The target was the bacterial type-4 uracil-DNA glycosylase.

Target sequence: MQPVVVPPGADLPALSAAAADCRGCDLAELPGTRTVFGAGPARTWLVVVGEQPGDVEDRRGQPFVGPAGKLLDRALGEAGLDRAELYATNAVKHFGYRTGNGPRRIHQTPQARHITACRPWLAAELNVIRPSLVVVLGATAGASLLGPSFRVTRMRGRLLPGPPGSNAQLLATLHPSAVLRADPASRDEVYGGFVADLRIAAAARPAPVGGERGSPPA

Starting nanobody, numbered sequentially along the chain: QVKLQESGGGLVQPGESLTLSCAVSVRTISGYGLGWYRQAPGKQREMVASILPGGITYYLDSVKGRFTVSRDNTKNTVKLQMNSLKPEDTAIYYCNAKNVEDPTLVDYWGQGTQVTVSS

Co-folded model of the target and the binder:
Amino acid sequence: MQPVVVPPGADLPALSAAAADCRGCDLAELPGTRTVFGAGPARTWLVVVGEQPGDVEDRRGQPFVGPAGKLLDRALGEAGLDRAELYATNAVKHFGYRTGNGPRRIHQTPQARHITACRPWLAAELNVIRPSLVVVLGATAGASLLGPSFRVTRMRGRLLPGPPGSNAQLLATLHPSAVLRADPASRDEVYGGFVADLRIAAAARPAPVGGERGSPPA
Amino acid sequence: QVKLQESGGGLVQPGESLTLSCAVSVRTISGYGLGWYRQAPGKQREMVASILPGGITYYLDSVKGRFTVSRDNTKNTVKLQMNSLKPEDTAIYYCNAKNVEDPTLVDYWGQGTQVTVSS
Repeated sequence: MQPVVVPPGADLPALSAAAADCRGCDLAELPGTRTVFGAGPARTWLVVVGEQPGDVEDRRGQPFVGPAGKLLDRALGEAGLDRAELYATNAVKHFGYRTGNGPRRIHQTPQARHITACRPWLAAELNVIRPSLVVVLGATAGASLLGPSFRVTRMRGRLLPGPPGSNAQLLATLHPSAVLRADPASRDEVYGGFVADLRIAAAARPAPVGGERGSPPA
Repeated sequence: QVKLQESGGGLVQPGESLTLSCAVSVRTISGYGLGWYRQAPGKQREMVASILPGGITYYLDSVKGRFTVSRDNTKNTVKLQMNSLKPEDTAIYYCNAKNVEDPTLVDYWGQGTQVTVSS
């Protein structure tokens, strides 16, 4: 394994190309995996950070295109946000899995060493984009940005301070896969809370630049 | 009550290096975003480098590649390694801590340490 070396001054396409060969942690050694980098506009106020690519994302090379990604898109829409206005990425850029007795690749939650090894890519993405809001989806993204004491249930549902000297803020909520796996009896309530958190993100949208009144009447 | 104490400033020649250190008197810094600011005479204070509790770093563009911020949660310290110093880096450098778990809490500031790079 080689420590991650982020190319200096790289834009997002150059970062993605450099990350494609990343051997910074043992997930890169799993058969049939590929780096799945973030996707979306480089000039945006909003970055969404998930855990890691799943099976569909690994096969397609794109973040948030599997069932959790579809749930996220639905929840974003209900909250007044659109995937097209945000950059979506993960704290860990490789699918971590095990095989059971069948051919299915069974998702495994990243360990602290994977988060630490992959963090330089996330840092590079955030430093290029410099969003005003970072939405943290679940425990892995939270540990990457907010450290090992992060707890979604304690920290979700409110805007948190970003880095010192920055106007950027953080918002924590569940990972969409946790919503998918919620008990059927509580799933509507869990989904509603997820949308409510994303509405806090939507309300944090920066005012348009230009200074003139452009908002329509109610 | 949180106290921040900077050390490591001084007078250096252009091209030389300095390491600033900030001791944070808390039980743990693990819930804090930490940063370094500087202020030169007659100028506004500006963020130089900051580091989130998880370790993500941010830098002022003019110092990228020359300065490195790091944190040590076991020693409750944040450091700024300053390489290839230039006269433009002359300023008072301040350590800052922000509790990321409660946005209503105020930032904490150190007293500052002078860095002078002779012209």

All structures and effects described here came from computational prediction, not measurement, and real binding may differ.

On the matter of P103->F, the first mutation, predicted binding suffered. The binder's P103, in CDR3, had only grazed target P161, whereas the phenylalanine rested against target L160. An aromatic ring beside a leucine is a reasonable nonpolar pairing, so the contacts did not explain the setback. The starting design was retained.

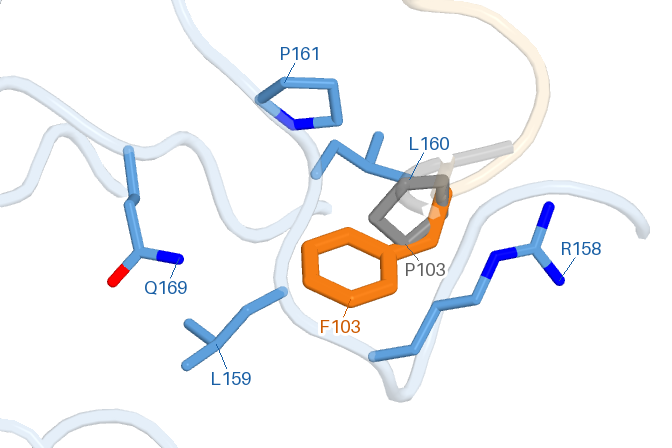
P103->F near target R158, L160 and P161, with the old side chain in gray, the new one in orange and target residues in blue. Each close-up shows one of several predicted models, with close polar atoms joined by dashes; a bond that most other predictions lack is treated as absent in the text.

As far as modelled binding went, the combination of G33->Y, Y58->F, K98->S and V100->Y was beneficial. In CDR1, G33 had hardly reached target P164, but Y33 lay against target L146 and the loop from P161 to P164, with a hydrogen bond to the P161 backbone. In CDR3, Y100 kept the valine's contact with target L146 and added F150, M155 and P161. F58, in CDR2, stayed on target L126 while exchanging P163 for N127, and S98 gave up the lysine's contact with target P161.

Tyrosine rings stack well against prolines, which plausibly outweighed the loss of a hydrogen bond between binder S50 and target P164, although no single mutation could be credited. All four were carried forward.

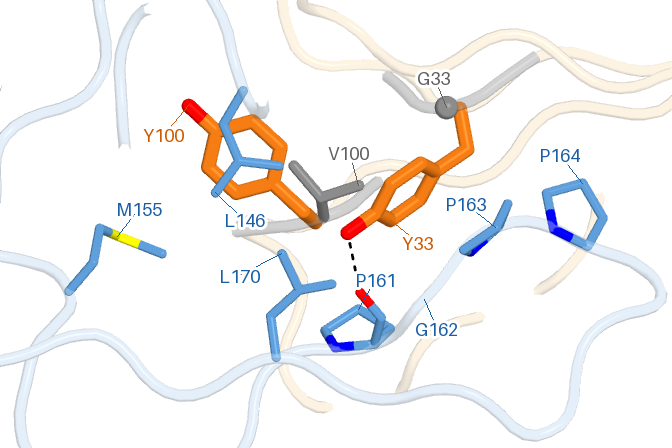
V100->Y and G33->Y beside target L146, M155 and the loop from P161 to P164.

Engineered together into the best design so far, L52->W, P53->V, Y59->G and N96->Q greatly loosened predicted binding. The binder's L52, P53 and N96 had rested on target P163, L146 and P164, respectively, and Y59 had lightly touched target N127 and R130. The variant could not be placed reliably on the target. A bulky tryptophan next to a lost proline may have distorted CDR2, and the set was discarded.

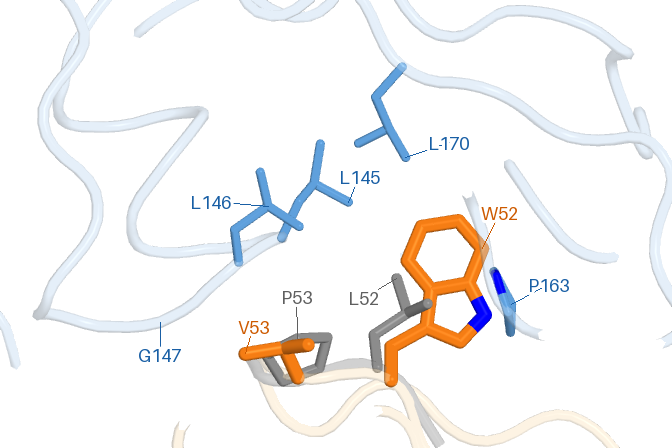
L52->W and P53->V near target L145, L146 and P163.

The next round tested L52->K alone, which tended to worsen modelled binding severely and left no dependable complex. The binder's leucine had lain against target P163, a nonpolar ring that offers nothing to compensate a lysine's charge. Taken with the tryptophan variant, this suggested a preference for a moderately sized, nonpolar side chain, and L52 stayed.

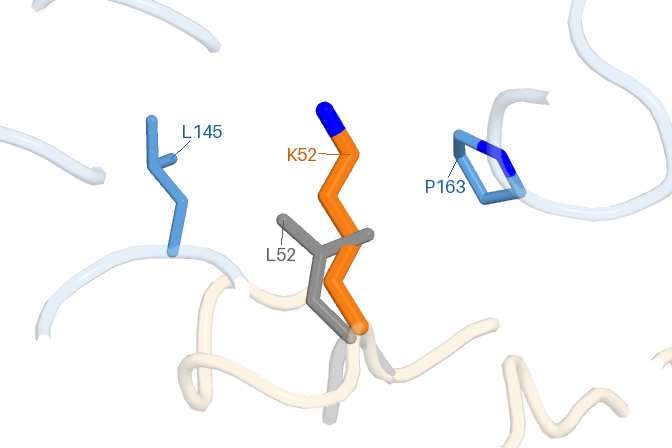
L52->K, laid onto the earlier pose, beside target L145 and P163.

On the matter of S30->V, Y33->F, E101->V and L105->F, computed binding declined. Lacking a hydroxyl, F33 lost the tyrosine's hydrogen bond to the target P161 backbone. It also left target P163 and P164, although it reached L170. V101 forfeited the glutamate's salt bridge with target R154 and most of its contact with M155. V30 found target P148, and F105 touched target P161 as the leucine had. The lost polar interactions probably counted for more than the added nonpolar surface, and none of the four was kept.

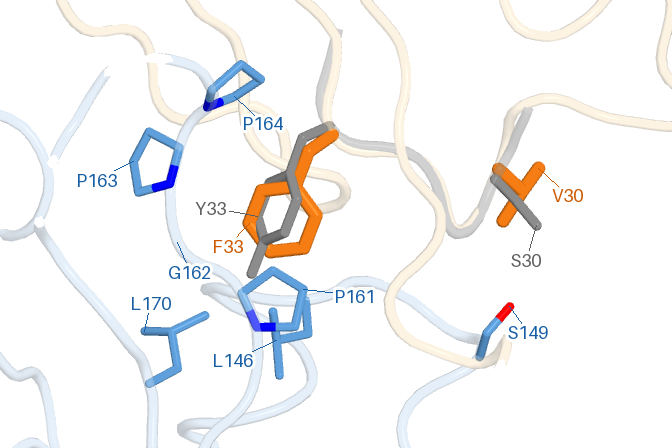
Y33->F and S30->V with target L146, S149, L170 and the loop from P161 to P164.

For predicted binding, Y33->S, G35->L, I56->R and Y100->H were jointly very detrimental. Both of the binder's new tyrosines gave way to smaller, more polar residues. Arginine replaced I56, which had nestled against R119, L122 and A123 of a target helix, and so risked putting like charges together. Leucine added bulk at G35, which had made no lasting target contact. With no credible complex to inspect, the cause could not be assigned, and the set was dropped.

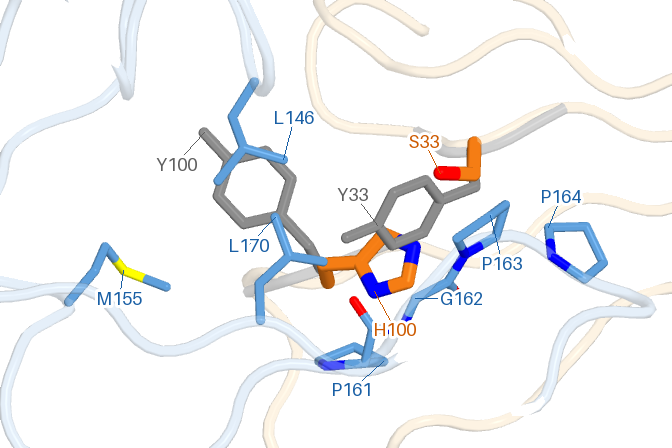
Y100->H and Y33->S, laid onto the earlier pose, near target L146, M155 and P161 to P164.

Introduced into the best design so far, I56->P and L105->G sharply weakened expected binding, and the binder's position became uncertain. Proline restricts the backbone and probably could not reproduce the fit of binder I56 against the target helix. Glycine removed the CDR3 side chain that had covered target P161. Either loss could have mattered, and both original residues remained.

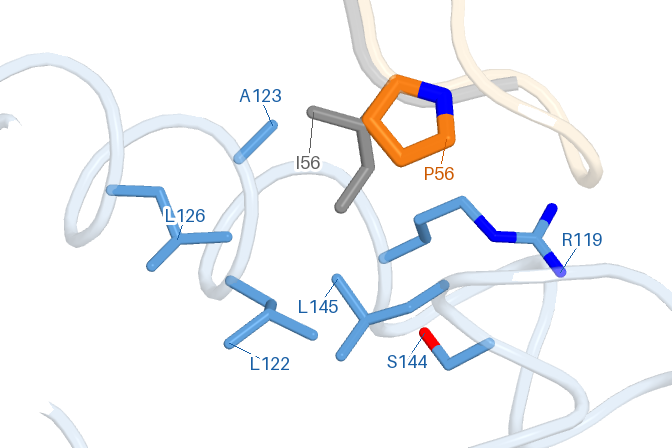
I56->P, laid onto the earlier pose, near target R119, L122, A123 and L126.

Then came S50->E with F58->L, a pair that tended to worsen predicted binding greatly. The binder's S50 had sat at the edge of target P163 and P164, where a longer, charged side chain might find neither room nor a partner. F58 had lain on target L126 and N127. The model offered no trustworthy arrangement that could separate the two effects, and the pair was set aside.

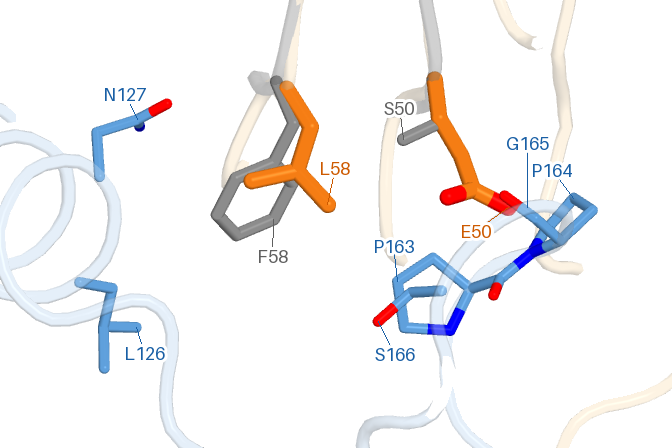
F58->L and S50->E, laid onto the earlier pose, near target L126, N127, P163 and P164.

With the CDR3 mutations N96->R, N99->I, Y100->V and E101->S, modelled binding suffered. Returning to valine at binder position 100 preserved the contact with target L146 but surrendered F150, M155 and P161. S101 could not maintain the salt bridge to target R154. R96 still met target P164, and I99 remained marginal to target P161. The decline therefore seemed most likely to arise at positions 100 and 101, and the best design so far was unchanged.

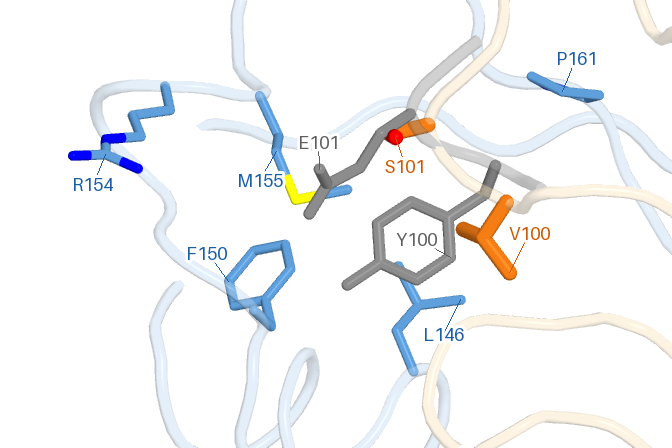
Y100->V and E101->S with target L146, F150, R154, M155 and P161.

As far as predicted binding went, F58->L on its own was beneficial. The leucine held target L126 and let go of N127, while its neighbors gained contacts: binder S50 with target P163, I56 with target L145, and Y59 through a backbone hydrogen bond with target N127. The smaller side chain may have let CDR2 settle more closely, even though binder Y33 left target L146 and P164, and Y37 lost its hydrogen bond to target G165.

L58 was carried forward. Because the same mutation had accompanied S50->E in this very background, the glutamate now appeared responsible for that earlier collapse.

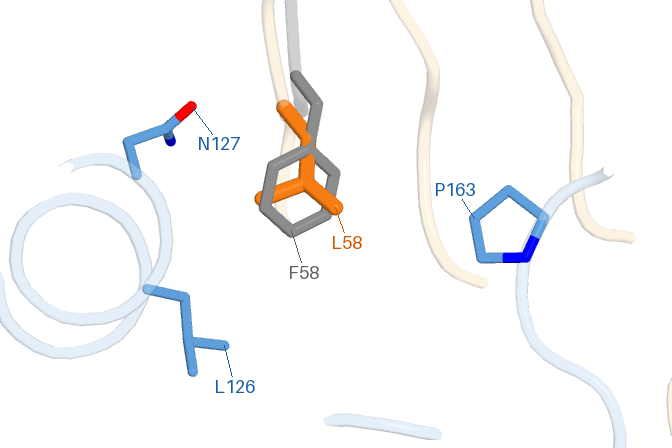
F58->L beside target L126, N127 and P163.

Engineered into this new best design so far, P53->F and Y100->I markedly loosened computed binding, and no convincing complex emerged. The binder's P53 had rested on target L146, and Y100 had spanned target L146, M155 and P161. Both replacements were hydrophobic, which suggested that shape mattered too, since phenylalanine lacks proline's backbone constraint and isoleucine lacks tyrosine's flat ring. Neither was retained.

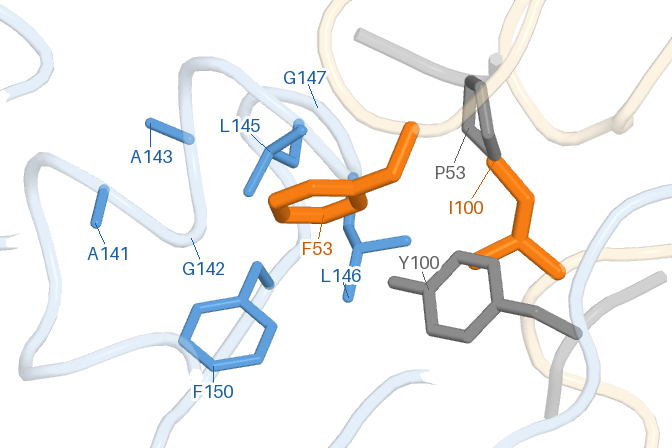
Y100->I and P53->F, laid onto the earlier pose, near target L145, L146, G147 and F150.

Another round paired L58->V with L105->M, which tended to reduce predicted binding substantially. The shorter V58 no longer reached target L126 or held any other steady contact, whereas M105 preserved the contact with target P161. Contacts along the target's proline-rich loop were reshuffled, and binder Y37 lost a hydrogen bond to the P164 backbone. Valine was plausibly too short, though its effect was not isolated, and both leucines stayed.

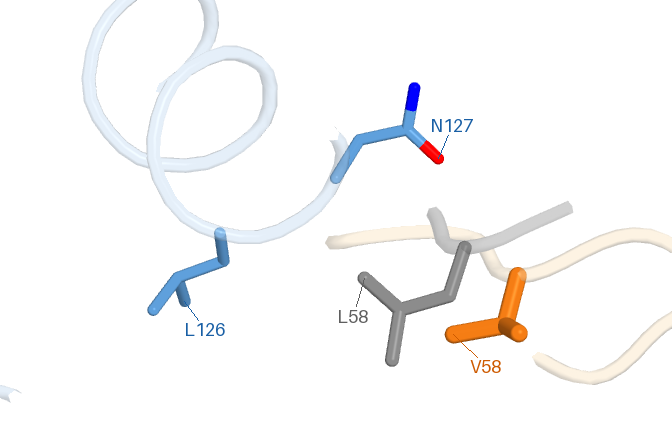
L58->V beside target L126 and N127.

On the matter of S30->D together with P103->F, predicted binding improved. Neither S30 nor D30 made steady contact with the target. P103 had made none either, but F103 lay across target M155, R158 and L160, where a ring could meet both nonpolar side chains and the flat face of an arginine. Binder Y100 left target L146, gained L160 and hydrogen-bonded to the P161 backbone. Binder Y33 lost target P161, while S98 gained P164.

In the first round, the same phenylalanine had packed only against target L160 and lowered predicted binding. The intervening mutations may have positioned it better, although a contribution from D30 could not be excluded. Both mutations were carried forward.

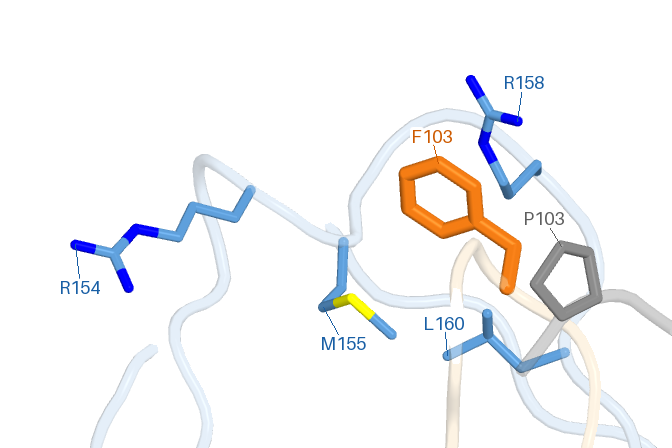
P103->F with target R154, M155, R158 and L160.

In terms of modelled binding, P53->I, G54->V, L58->Y and F103->P were strongly detrimental, and the binder shifted on the target. G54 had made backbone hydrogen bonds with target R119 and L145, which V54 replaced with packing against R119, L122, A123 and L145. I53 added target R119 and G147 to its contact with L146, Y58 moved to target P163, G165 and S166, and P103 abandoned the patch that phenylalanine had covered. The new contacts apparently could not compensate for the lost fit, and the set was rejected.

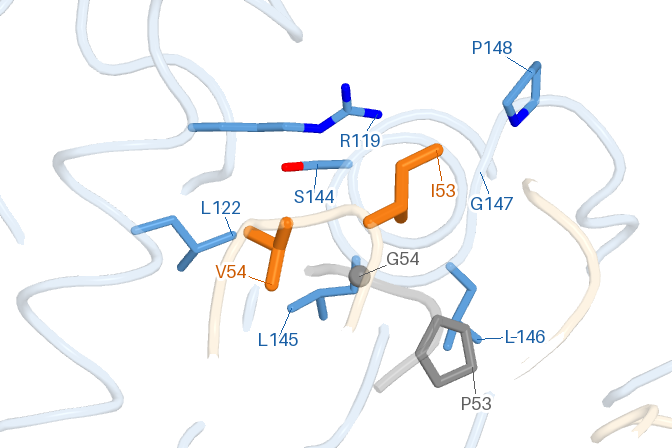
G54->V and P53->I, with the old binder laid onto the new pose, near target R119, L122, L145 and L146.

Built into the best design so far, P53->V and G54->T drastically loosened predicted binding, leaving the placement unresolved. The binder's proline and glycine had held the tip of CDR2 against target R119, L145 and L146. Two residues that branch close to the backbone would probably struggle to adopt the same turn and preserve its hydrogen bonds. The original pair was kept.

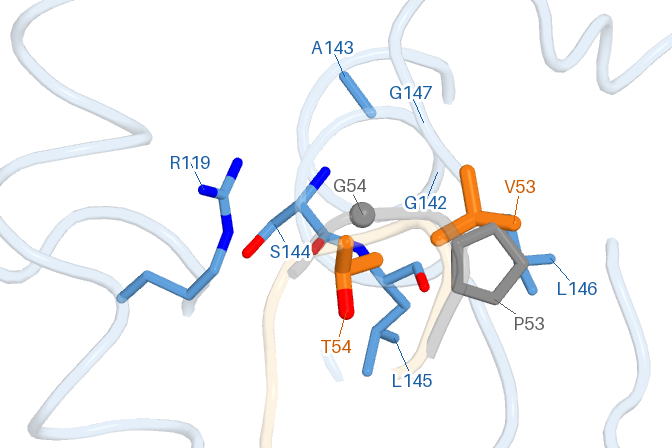
G54->T and P53->V, laid onto the earlier pose, near target R119, S144, L145 and L146.

The combination of Y33->F, G54->L, Y59->W and Y100->E tended to worsen computed binding severely, with no reliable complex. Binder Y33 had covered target G162 and P163, and the Y59 backbone had hydrogen-bonded to target N127 and R130. Leucine may have crowded the turn at G54, while glutamate brought charge to the nonpolar site of Y100 among target M155, L160 and P161. These effects were inseparable, and all four mutations were dropped.

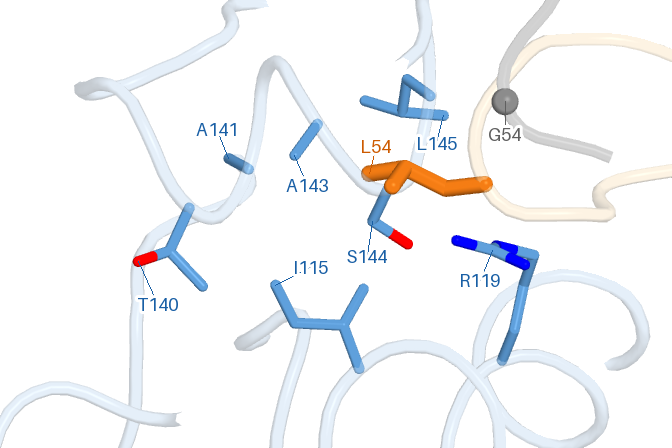
G54->L, laid onto the earlier pose, near target I115, R119, S144 and L145.

With P53->A alone, predicted binding suffered greatly. The alanine still touched target L146 and even formed a backbone hydrogen bond with target L145. Binder F103 lost target L160, but other contacts appeared, so the contacts hardly explained a drop of this size. Every variant lacking P53 had fared poorly, suggesting that its ring helped hold CDR2 in shape. The proline remained.

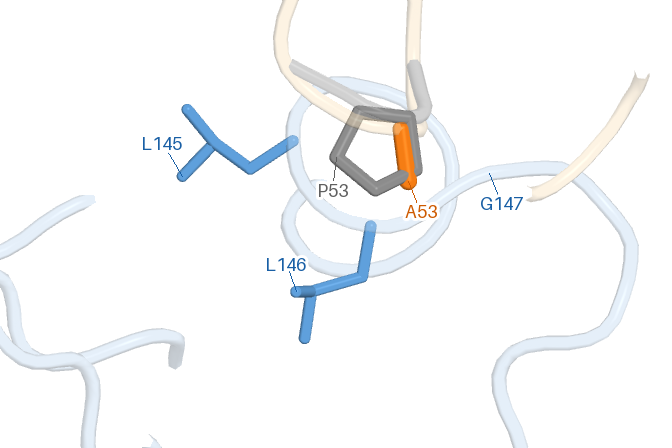
P53->A beside target L145, L146 and G147.

As far as expected binding went, L58->Y was highly detrimental. The leucine by then only brushed target L126, N127 and P163, and the tyrosine similarly brushed the first two. The clearer losses were nearby: binder S50 left target P163, I56 left target L126, and Y59 lost its backbone hydrogen bond to target N127. As with phenylalanine, a ring here seemed to keep the neighboring residues from settling, and leucine was retained.

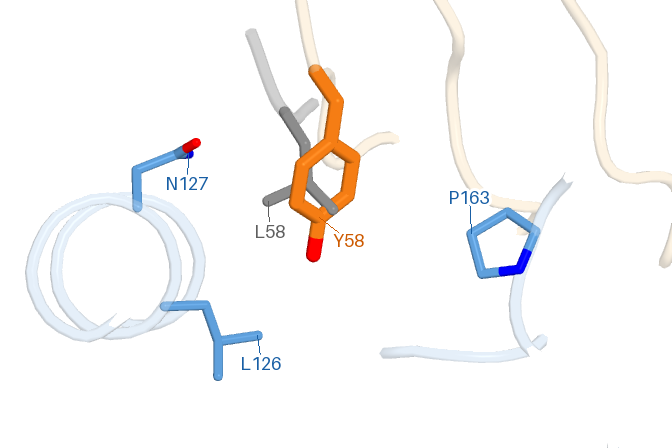
L58->Y beside target L126, N127 and P163.

The best design overall was the one from the thirteenth round, differing from the start by S30->D, G33->Y, Y58->L, K98->S, V100->Y and P103->F. It was predicted to bind far better than the starting nanobody, with a confidently modelled interface.

Final sequence: QVKLQESGGGLVQPGESLTLSCAVSVRTIDGYYLGWYRQAPGKQREMVASILPGGITLYLDSVKGRFTVSRDNTKNTVKLQMNSLKPEDTAIYYCNASNYEDFTLVDYWGQGTQVTVSS

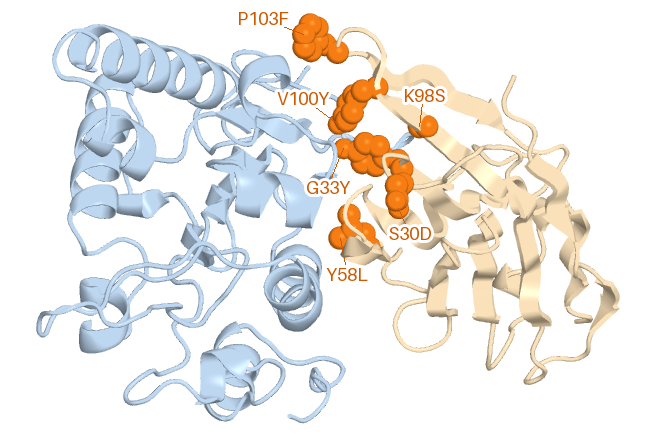
The final complex, with the target in pale blue, the binder in pale orange and the side chains that differ from the start as orange spheres.

The predictions favored a binder that covered the target's proline-rich loop and adjoining nonpolar patch with aromatic side chains. Binder Y33 lay on target G162 and P163, Y100 on M155, L160 and P161, and F103 on M155, R158 and L160, although each was gained alongside other mutations. Binder Y37 and L105 completed the cover, and Y37 and Y100 also hydrogen-bonded to the loop's backbone.

Against the target's helices, the predictions favored a compact CDR2, with a small residue at 50, leucine at 52, proline and glycine at 53 and 54, and isoleucine at 56. The backbones of binder G54, T57 and Y59 supplied hydrogen bonds, and framework D61 paired with target R130. Leucine suited position 58 better than either aromatic residue tried or, less certainly, valine. The changes to avoid, according to the models, were charge at binder positions 50 and 52, replacement of the proline-glycine turn, and loss of the tyrosines at 33 and 100.